The starting design is a helical minibinder of 65 residues that lays its second helix, and the loop after it, against the TLDc domain-containing protein of Polysphondylium violaceum. All structures and binding outcomes described here come from computation, and none has been tested by experiment.

Target sequence: MSDKVSNTCKDMEFCKQDLLFLRKSIIIENSSFKIINDWIDDNKTIDFDLLYKAKDDFSGSLFHSACDDKGATITLIETTEGDVFGGYNSQSWNCDGDNKWYGDDKCFIFTLVNKHGIKPTKYSPRNKDYVRSIKSSGPLFGGGYDIGIGIRSYQSFPHTYHDTTGKGGSTLTPTKEFTIKTIEIYKCI

Starting binder sequence: QSLFDSLDMSPERKAEAQRLFDEFMERRARGEFKSGDIADDLQTYFLENGLHIPLDAAREVLARQ

Computed backbone of the complex, before any changes:
Amino acid sequence: MSDKVSNTCKDMEFCKQDLLFLRKSIIIENSSFKIINDWIDDNKTIDFDLLYKAKDDFSGSLFHSACDDKGATITLIETTEGDVFGGYNSQSWNCDGDNKWYGDDKCFIFTLVNKHGIKPTKYSPRNKDYVRSIKSSGPLFGGGYDIGIGIRSYQSFPHTYHDTTGKGGSTLTPTKEFTIKTIEIYKCI
Amino acid sequence: QSLFDSLDMSPERKAEAQRLFDEFMERRARGEFKSGDIADDLQTYFLENGLHIPLDAAREVLARQ
Repeated sequence: MSDKVSNTCKDMEFCKQDLLFLRKSIIIENSSFKIINDWIDDNKTIDFDLLYKAKDDFSGSLFHSACDDKGATITLIETTEGDVFGGYNSQSWNCDGDNKWYGDDKCFIFTLVNKHGIKPTKYSPRNKDYVRSIKSSGPLFGGGYDIGIGIRSYQSFPHTYHDTTGKGGSTLTPTKEFTIKTIEIYKCI
Repeated sequence: QSLFDSLDMSPERKAEAQRLFDEFMERRARGEFKSGDIADDLQTYFLENGLHIPLDAAREVLARQ
């Protein structure tokens, strides 16, 4: 019984891995990309090409190497606690600049899975501290940082991005510091 | 009174934040940073040393100097 169940589990795991290779993301279902597409531009079909993926091996230098100067991108984050959120940078990442804030009002952050049961929601900026590129860090969204990825990952939403769902600083994740389980960054074509 | 008492930080992190701020101001006085936005430079300095502060907190701390 145990050996037969073990072999069946291996076969099911193999099938799951094949299905996962058909999925674009290991964080979200393909239908969730439709939601993100429509937040960016509901008049276009956007193609999402993976640029960078990391787990416990995230590296700011590797992120910039893979993602700088690629145009608009989506950052998807799953925490070790199961929260799923991210951000849209409408312009290129670029760590060779002057470390100043940049972007435009098309930038946003979002939640897909959270501890409050908030349905997928986009949060738009209410000031000009949209995004920032720093050579030693990952993506930085908002002046709080609302989402800051690096050696230590941090969120202080809401700061730049407007809290329309009313849960304040526990919206994206319950704590200010969080641990990345998986991060994926996609070029938006 | 610590400049960082209003932040939700442990006493150890507040002490480290104060030390980094003092070090930043000394290095700034020596001209070791660009003449850009000082609050951005301070926030970057903290980030590079493993500490996060909001940009408005950086601005507030600098305004009290």

The site consists mostly of target loops. On the binder's second helix, Asp40 hydrogen bonds to target Trp101, Gln43 and Thr44 hydrogen bond to target Arg132, and Leu47 rests on target Leu140 and Tyr145. Further along, binder His52 lies against target Tyr154, and Leu55, in the third helix, meets target Trp101 and Gly143. Each mutant is compared with the parent sequence, meaning the best design up to that point. Throughout, residues numbered up to 65 are the binder's, and higher numbers are the target's.

The first mutant has asparagine in place of Pro54, a loop residue that lies against target Gly144. Predicted affinity is essentially unchanged, and the parent sequence stays. Asn54 keeps that contact and also reaches His159, while binder His52 loses a hydrogen bond to the backbone of Arg152. The proline ring appears dispensable here.

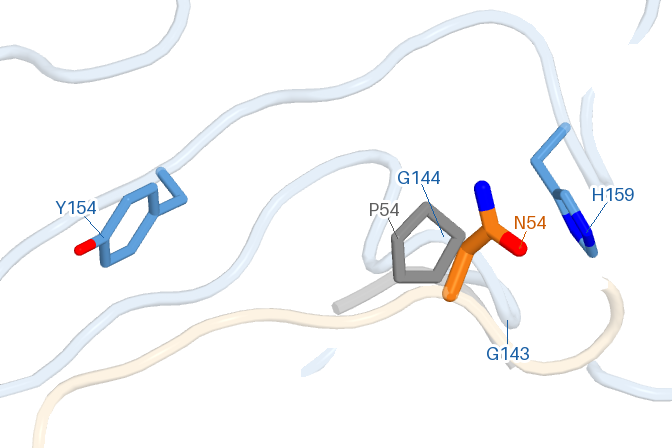
Asparagine in place of Pro54 near target Gly144 and His159, with the old side chain gray, the new one orange and target residues blue, as in every close-up. These views use one predicted model apiece and draw its polar contacts as dashes; a bond that most other predictions lack is treated as absent in the text.

Next comes phenylalanine in place of Leu47, the second-helix residue that touches target Leu140 and Tyr145. The mutant is expected to be a stronger binder and becomes the parent sequence. Phe47 retains both contacts and adds Ser137, Gly148, Ile149, Gly150 and Tyr154. The broad aromatic ring probably fills a largely nonpolar pocket that leucine only partly occupies.

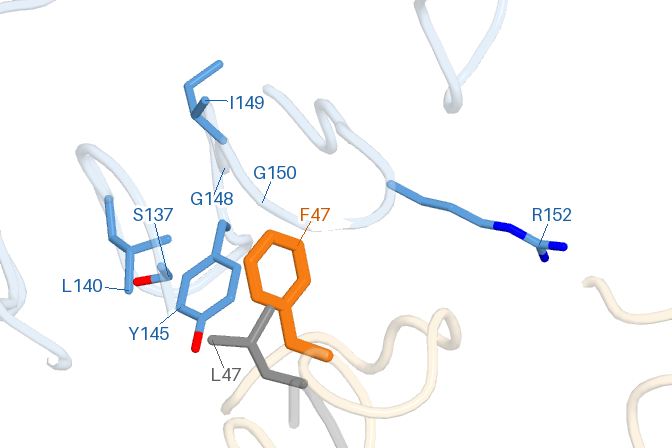
Phenylalanine in place of Leu47, among target Ser137, Leu140, Tyr145 and Ile149.

Two substitutions follow together: asparagine in place of Arg13, which sits in the first helix near the like-charged target Arg152, and isoleucine in place of Leu55, which contacts Trp101 and Gly143. The mutant scores below the parent sequence. Asn13 makes no lasting contact, Ile55 keeps the contacts of leucine, and binder Phe47 and Gly50 lose touch with Tyr154. Branching close to the backbone may suit the third helix poorly, but the two effects cannot be separated.

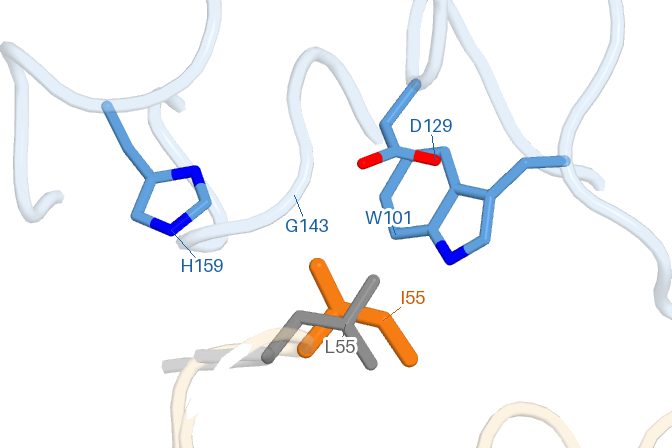
Isoleucine in place of Leu55, beside target Trp101 and Gly143.

Another mutant carries isoleucine in place of Leu51, a loop residue that only grazes target Tyr154. The modelled interaction gets weaker. Ile51 has no steady partner, and its neighbors lose hydrogen bonds, Gly50 to Tyr154 and His52 to Gly144 and Ser156. Leucine may matter mainly by shaping the binder's loop.

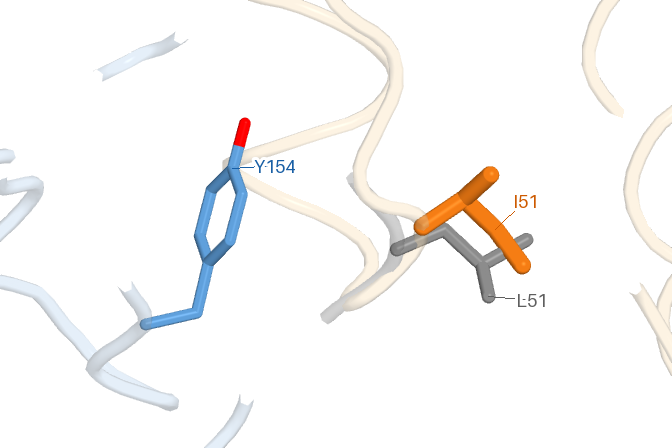
Isoleucine in place of Leu51, with target Tyr154.

Tyrosine in place of Asp40 is then paired with methionine in place of His52. Asp40 hydrogen bonds to target Trp101 and lies against Arg132, while His52 rests on Tyr145 and Tyr154 and hydrogen bonds to Ser156 and the backbone of Gly144 and Tyr145. Predicted affinity decreases. Tyr40 leans on Trp101 and bonds to Asp129 but leaves Arg132, and Met52 keeps only the packing against the tyrosines. Polar contacts are lost at both positions, so either could be responsible.

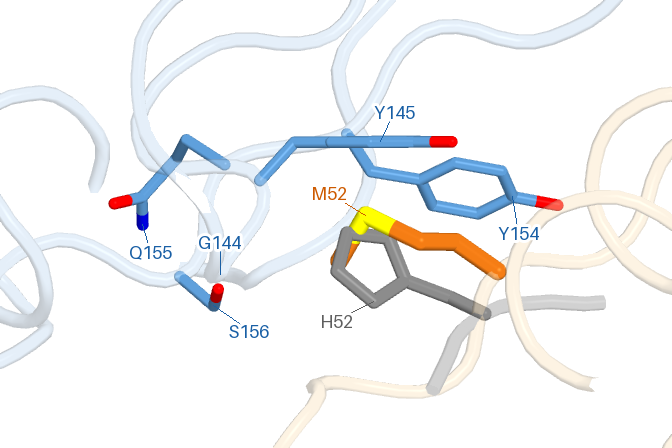
Methionine in place of His52, near target Tyr145, Tyr154 and Ser156.

The next pair is glutamine in place of Asp40, the partner of target Trp101 and Arg132, and aspartate in place of Phe47, which occupies the pocket by Leu140 and Tyr145. This mutant is far inferior by the score, and no reliable bound arrangement emerges. Burying a charge in a nonpolar pocket is a plausible cause, though Gln40 may contribute.

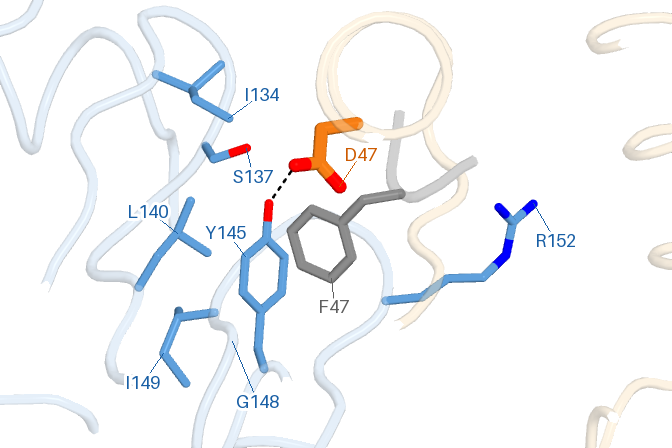
Aspartate in place of Phe47, with target Leu140, Tyr145 and Ile149.

Tyrosine in place of Asp40 now appears alone, changing the residue that bonds to target Trp101 and Arg132. Predicted affinity decreases sharply. Tyr40 merely rests on Trp101, with neither hydrogen bond left. A small acid seems better matched than a bulky, neutral ring to the tryptophan's NH group and the positive arginine. The earlier mutant with both Tyr40 and Met52 loses less, which suggests that methionine helps in that setting.

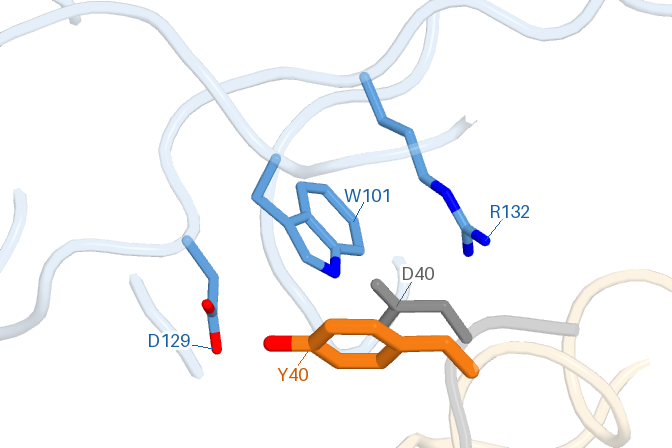
Tyrosine in place of Asp40, with target Trp101, Asp129 and Arg132.

The following mutant has serine in place of Gly50, whose backbone hydrogen bonds to target Tyr154 just past the second helix. It is expected to be a weaker binder. Ser50 touches Arg152, but the bond to Tyr154 disappears. Glycine allows backbone angles that are costly for other residues, and this turn may need them.

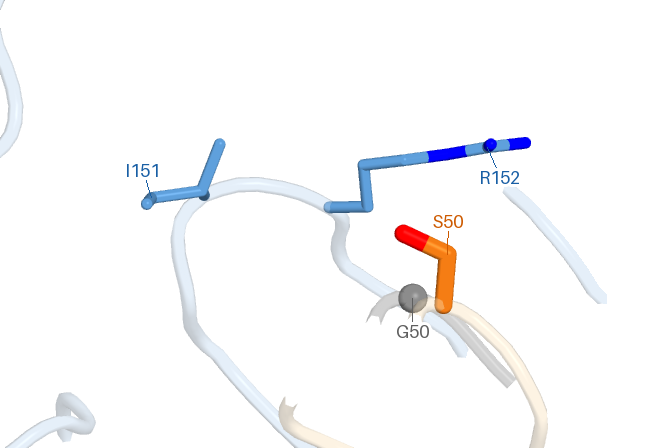
Serine in place of Gly50, beside target Ile151 and Arg152.

Glutamate in place of Asp8, a loop residue that brushes target Lys176, is combined with isoleucine in place of the pocket residue Phe47. The modelled interaction gets much weaker, and the binder's placement becomes uncertain. Isoleucine is nonpolar but smaller than phenylalanine and differently shaped, so poor filling of the pocket is the likelier explanation, although Glu8 is not tested separately.

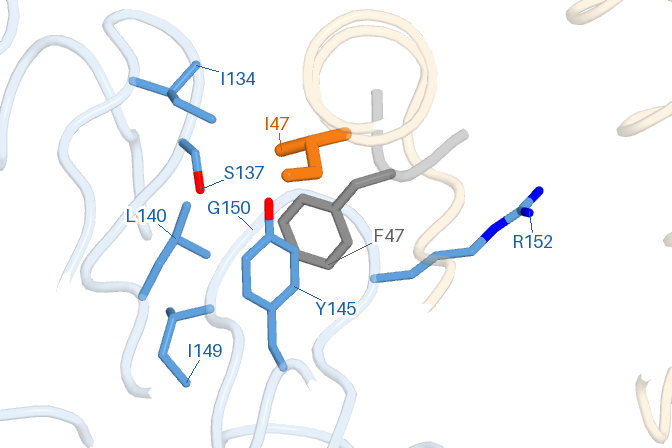
Isoleucine in place of Phe47, with target Leu140, Tyr145 and Ile149.

Another mutant places two substitutions on the second helix: glutamate in place of Asp40, next to target Trp101 and Arg132, and tryptophan in place of Glu48, which touches and hydrogen bonds to Ser136. It scores far below the parent sequence and yields no trustworthy complex. The longer acid may be misaligned, or the large ring may crowd the target's loop, but there are no contacts to decide between them.

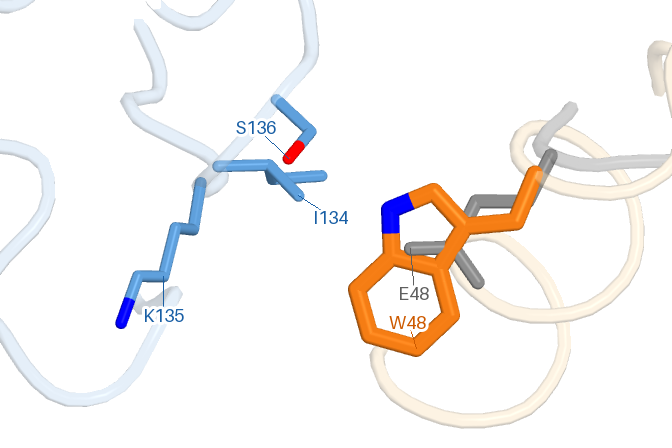
Tryptophan in place of Glu48, near target Ile134, Lys135 and Ser136.

Aspartate in place of Arg13, close to target Arg152, is next joined by methionine in place of His52, which rests on Tyr145 and Tyr154 and hydrogen bonds nearby. Predicted affinity increases, and this mutant becomes the parent sequence, carrying Asp13, Phe47 and Met52. Asp13 forms a salt bridge with Arg152, and Met52 fits against Gly144, both tyrosines and Lys176. Elsewhere, binder Asp40 gains a salt bridge to Arg132, and the backbone of Asp8 bonds to Lys176. Turning repulsion into attraction and adding a flexible nonpolar chain could both help, and their shares are unknown.

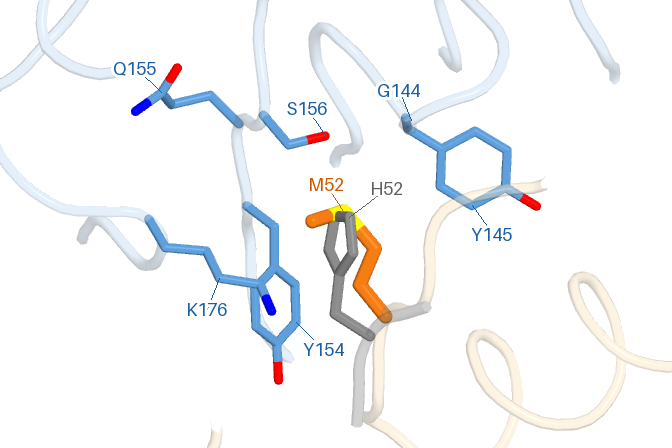
Methionine in place of His52, among target Gly144, Tyr145, Tyr154 and Lys176.

Valine in place of Leu7, a loop residue with no steady target contact, accompanies tyrosine in place of Asp40, now bonded to Trp101 and paired in charge with Arg132. The mutant is inferior by the score. Val7 likewise stays clear of the target. Tyr40 lies against Lys100, Trp101 and Arg132, but this packing apparently fails to repay the lost salt bridge and hydrogen bond to Trp101.

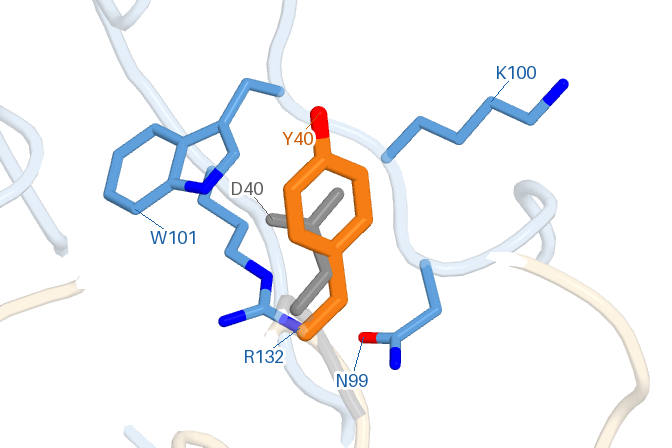
Tyrosine in place of Asp40, with target Lys100, Trp101 and Arg132.

Then alanine in place of Arg28, a first-helix residue without a target partner, is combined with tyrosine in place of Asp40, the acid beside Trp101 and Arg132. The mutant is expected to be a much weaker binder. Ala28 makes no contact, Tyr40 bonds to Asp129 but has no salt bridge, and binder Met52 slips off Gly144 and Tyr145. Losing the acid probably matters again, though an indirect effect of Ala28 is possible.

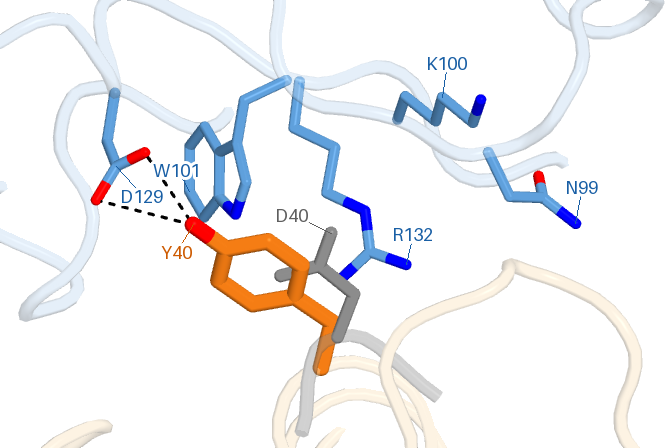
Tyrosine in place of Asp40, near target Trp101, Asp129 and Arg132.

A single substitution follows, lysine in place of Met52, which nestles against target Gly144, Tyr145, Tyr154 and Lys176. The modelled interaction gets far weaker. Lys52 still touches the tyrosines and bonds to Ser156, but it brings a positive charge close to Lys176. Since the two side chains are similar in length, repulsion is the likely cause.

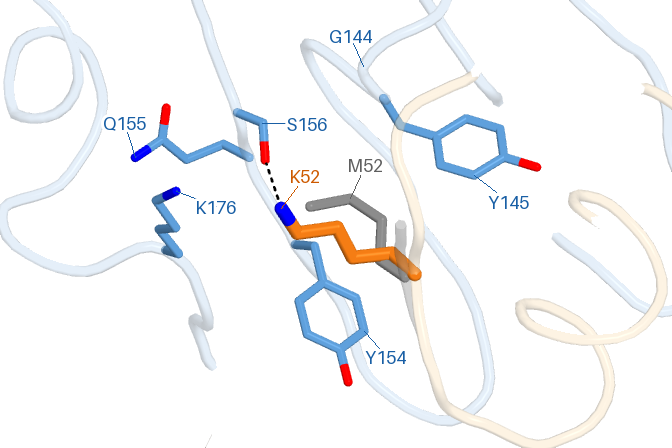
Lysine in place of Met52, with target Tyr145, Tyr154, Ser156 and Lys176.

Glutamine in place of Asn49, which has no regular contact from the end of the second helix, comes with tyrosine in place of Asp40, the partner of target Trp101 and Arg132. Predicted affinity decreases greatly. Gln49 just skims Ile151, while Tyr40 meets Trp101, Gly143 and Asp129 and leaves Arg132. The result fits a preference for aspartate at position 40, without ruling out a cost from Gln49.

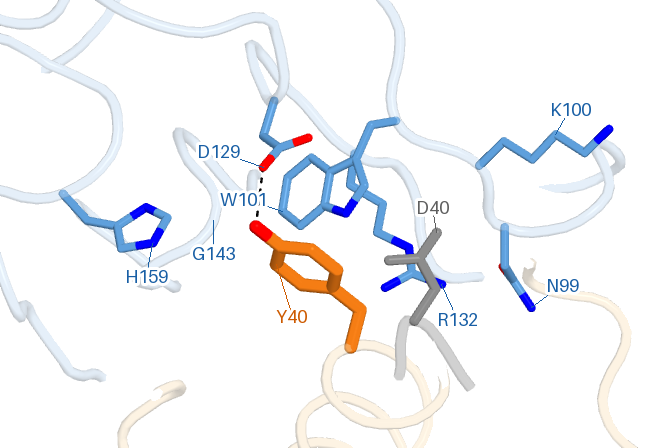
Tyrosine in place of Asp40, among target Trp101, Asp129, Arg132 and Gly143.

Asparagine in place of Ser35, a loop residue lightly touching target Asp98 and Lys100, is paired with alanine in place of Phe47, seated in the pocket by Leu140 and Tyr145. The mutant scores far below the parent sequence. The binder shifts position, Asn35 has no steady contact, and Ala47 reaches only Ile134 and Ser136. A methyl group probably cannot anchor the helix as the ring does, although Asn35 is not assessed alone.

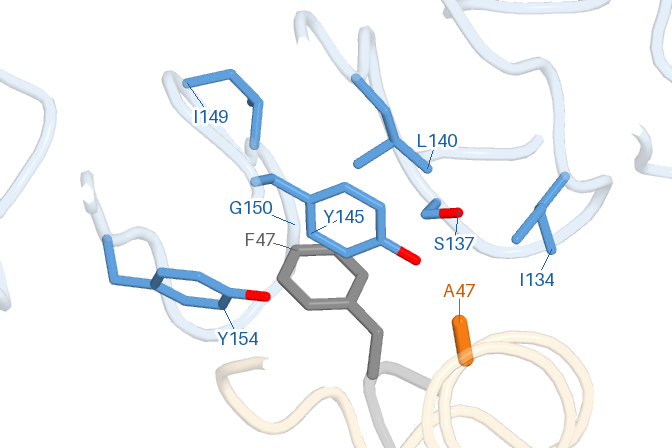
Alanine in place of Phe47, with target Ile134, Leu140, Tyr145 and Tyr154.

The best design overall therefore has aspartate in place of Arg13, phenylalanine in place of Leu47 and methionine in place of His52. It is expected to be a much stronger binder than the starting design, and its interface is modelled with confidence.

Final binder sequence: QSLFDSLDMSPEDKAEAQRLFDEFMERRARGEFKSGDIADDLQTYFFENGLMIPLDAAREVLARQ

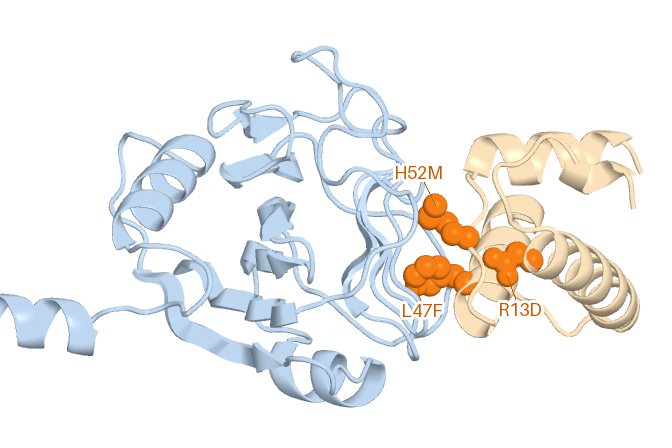
The final complex, with the target pale blue, the binder pale orange and the side chains that differ from the start as orange spheres.

Against this target, the predictions favor an aromatic ring at binder position 47, filling the pocket around target Leu140, Tyr145 and Ile149. They favor aspartate at position 40, facing Trp101 and Arg132, with binder Gln43 and Thr44 also bonding to that arginine. As a pair, they favor an acid at position 13 opposite Arg152 and an uncharged, flexible methionine at 52 against Tyr145 and Tyr154. The binder's loop does best with Gly50 and Leu51 retained, while position 54 accepts proline or asparagine, and Leu55 maintains the contact with Trp101 and Gly143. The predictions argue against tyrosine at 40, against a positive charge at 52 near Lys176 and, from paired substitutions only, against small, charged or beta-branched residues at 47.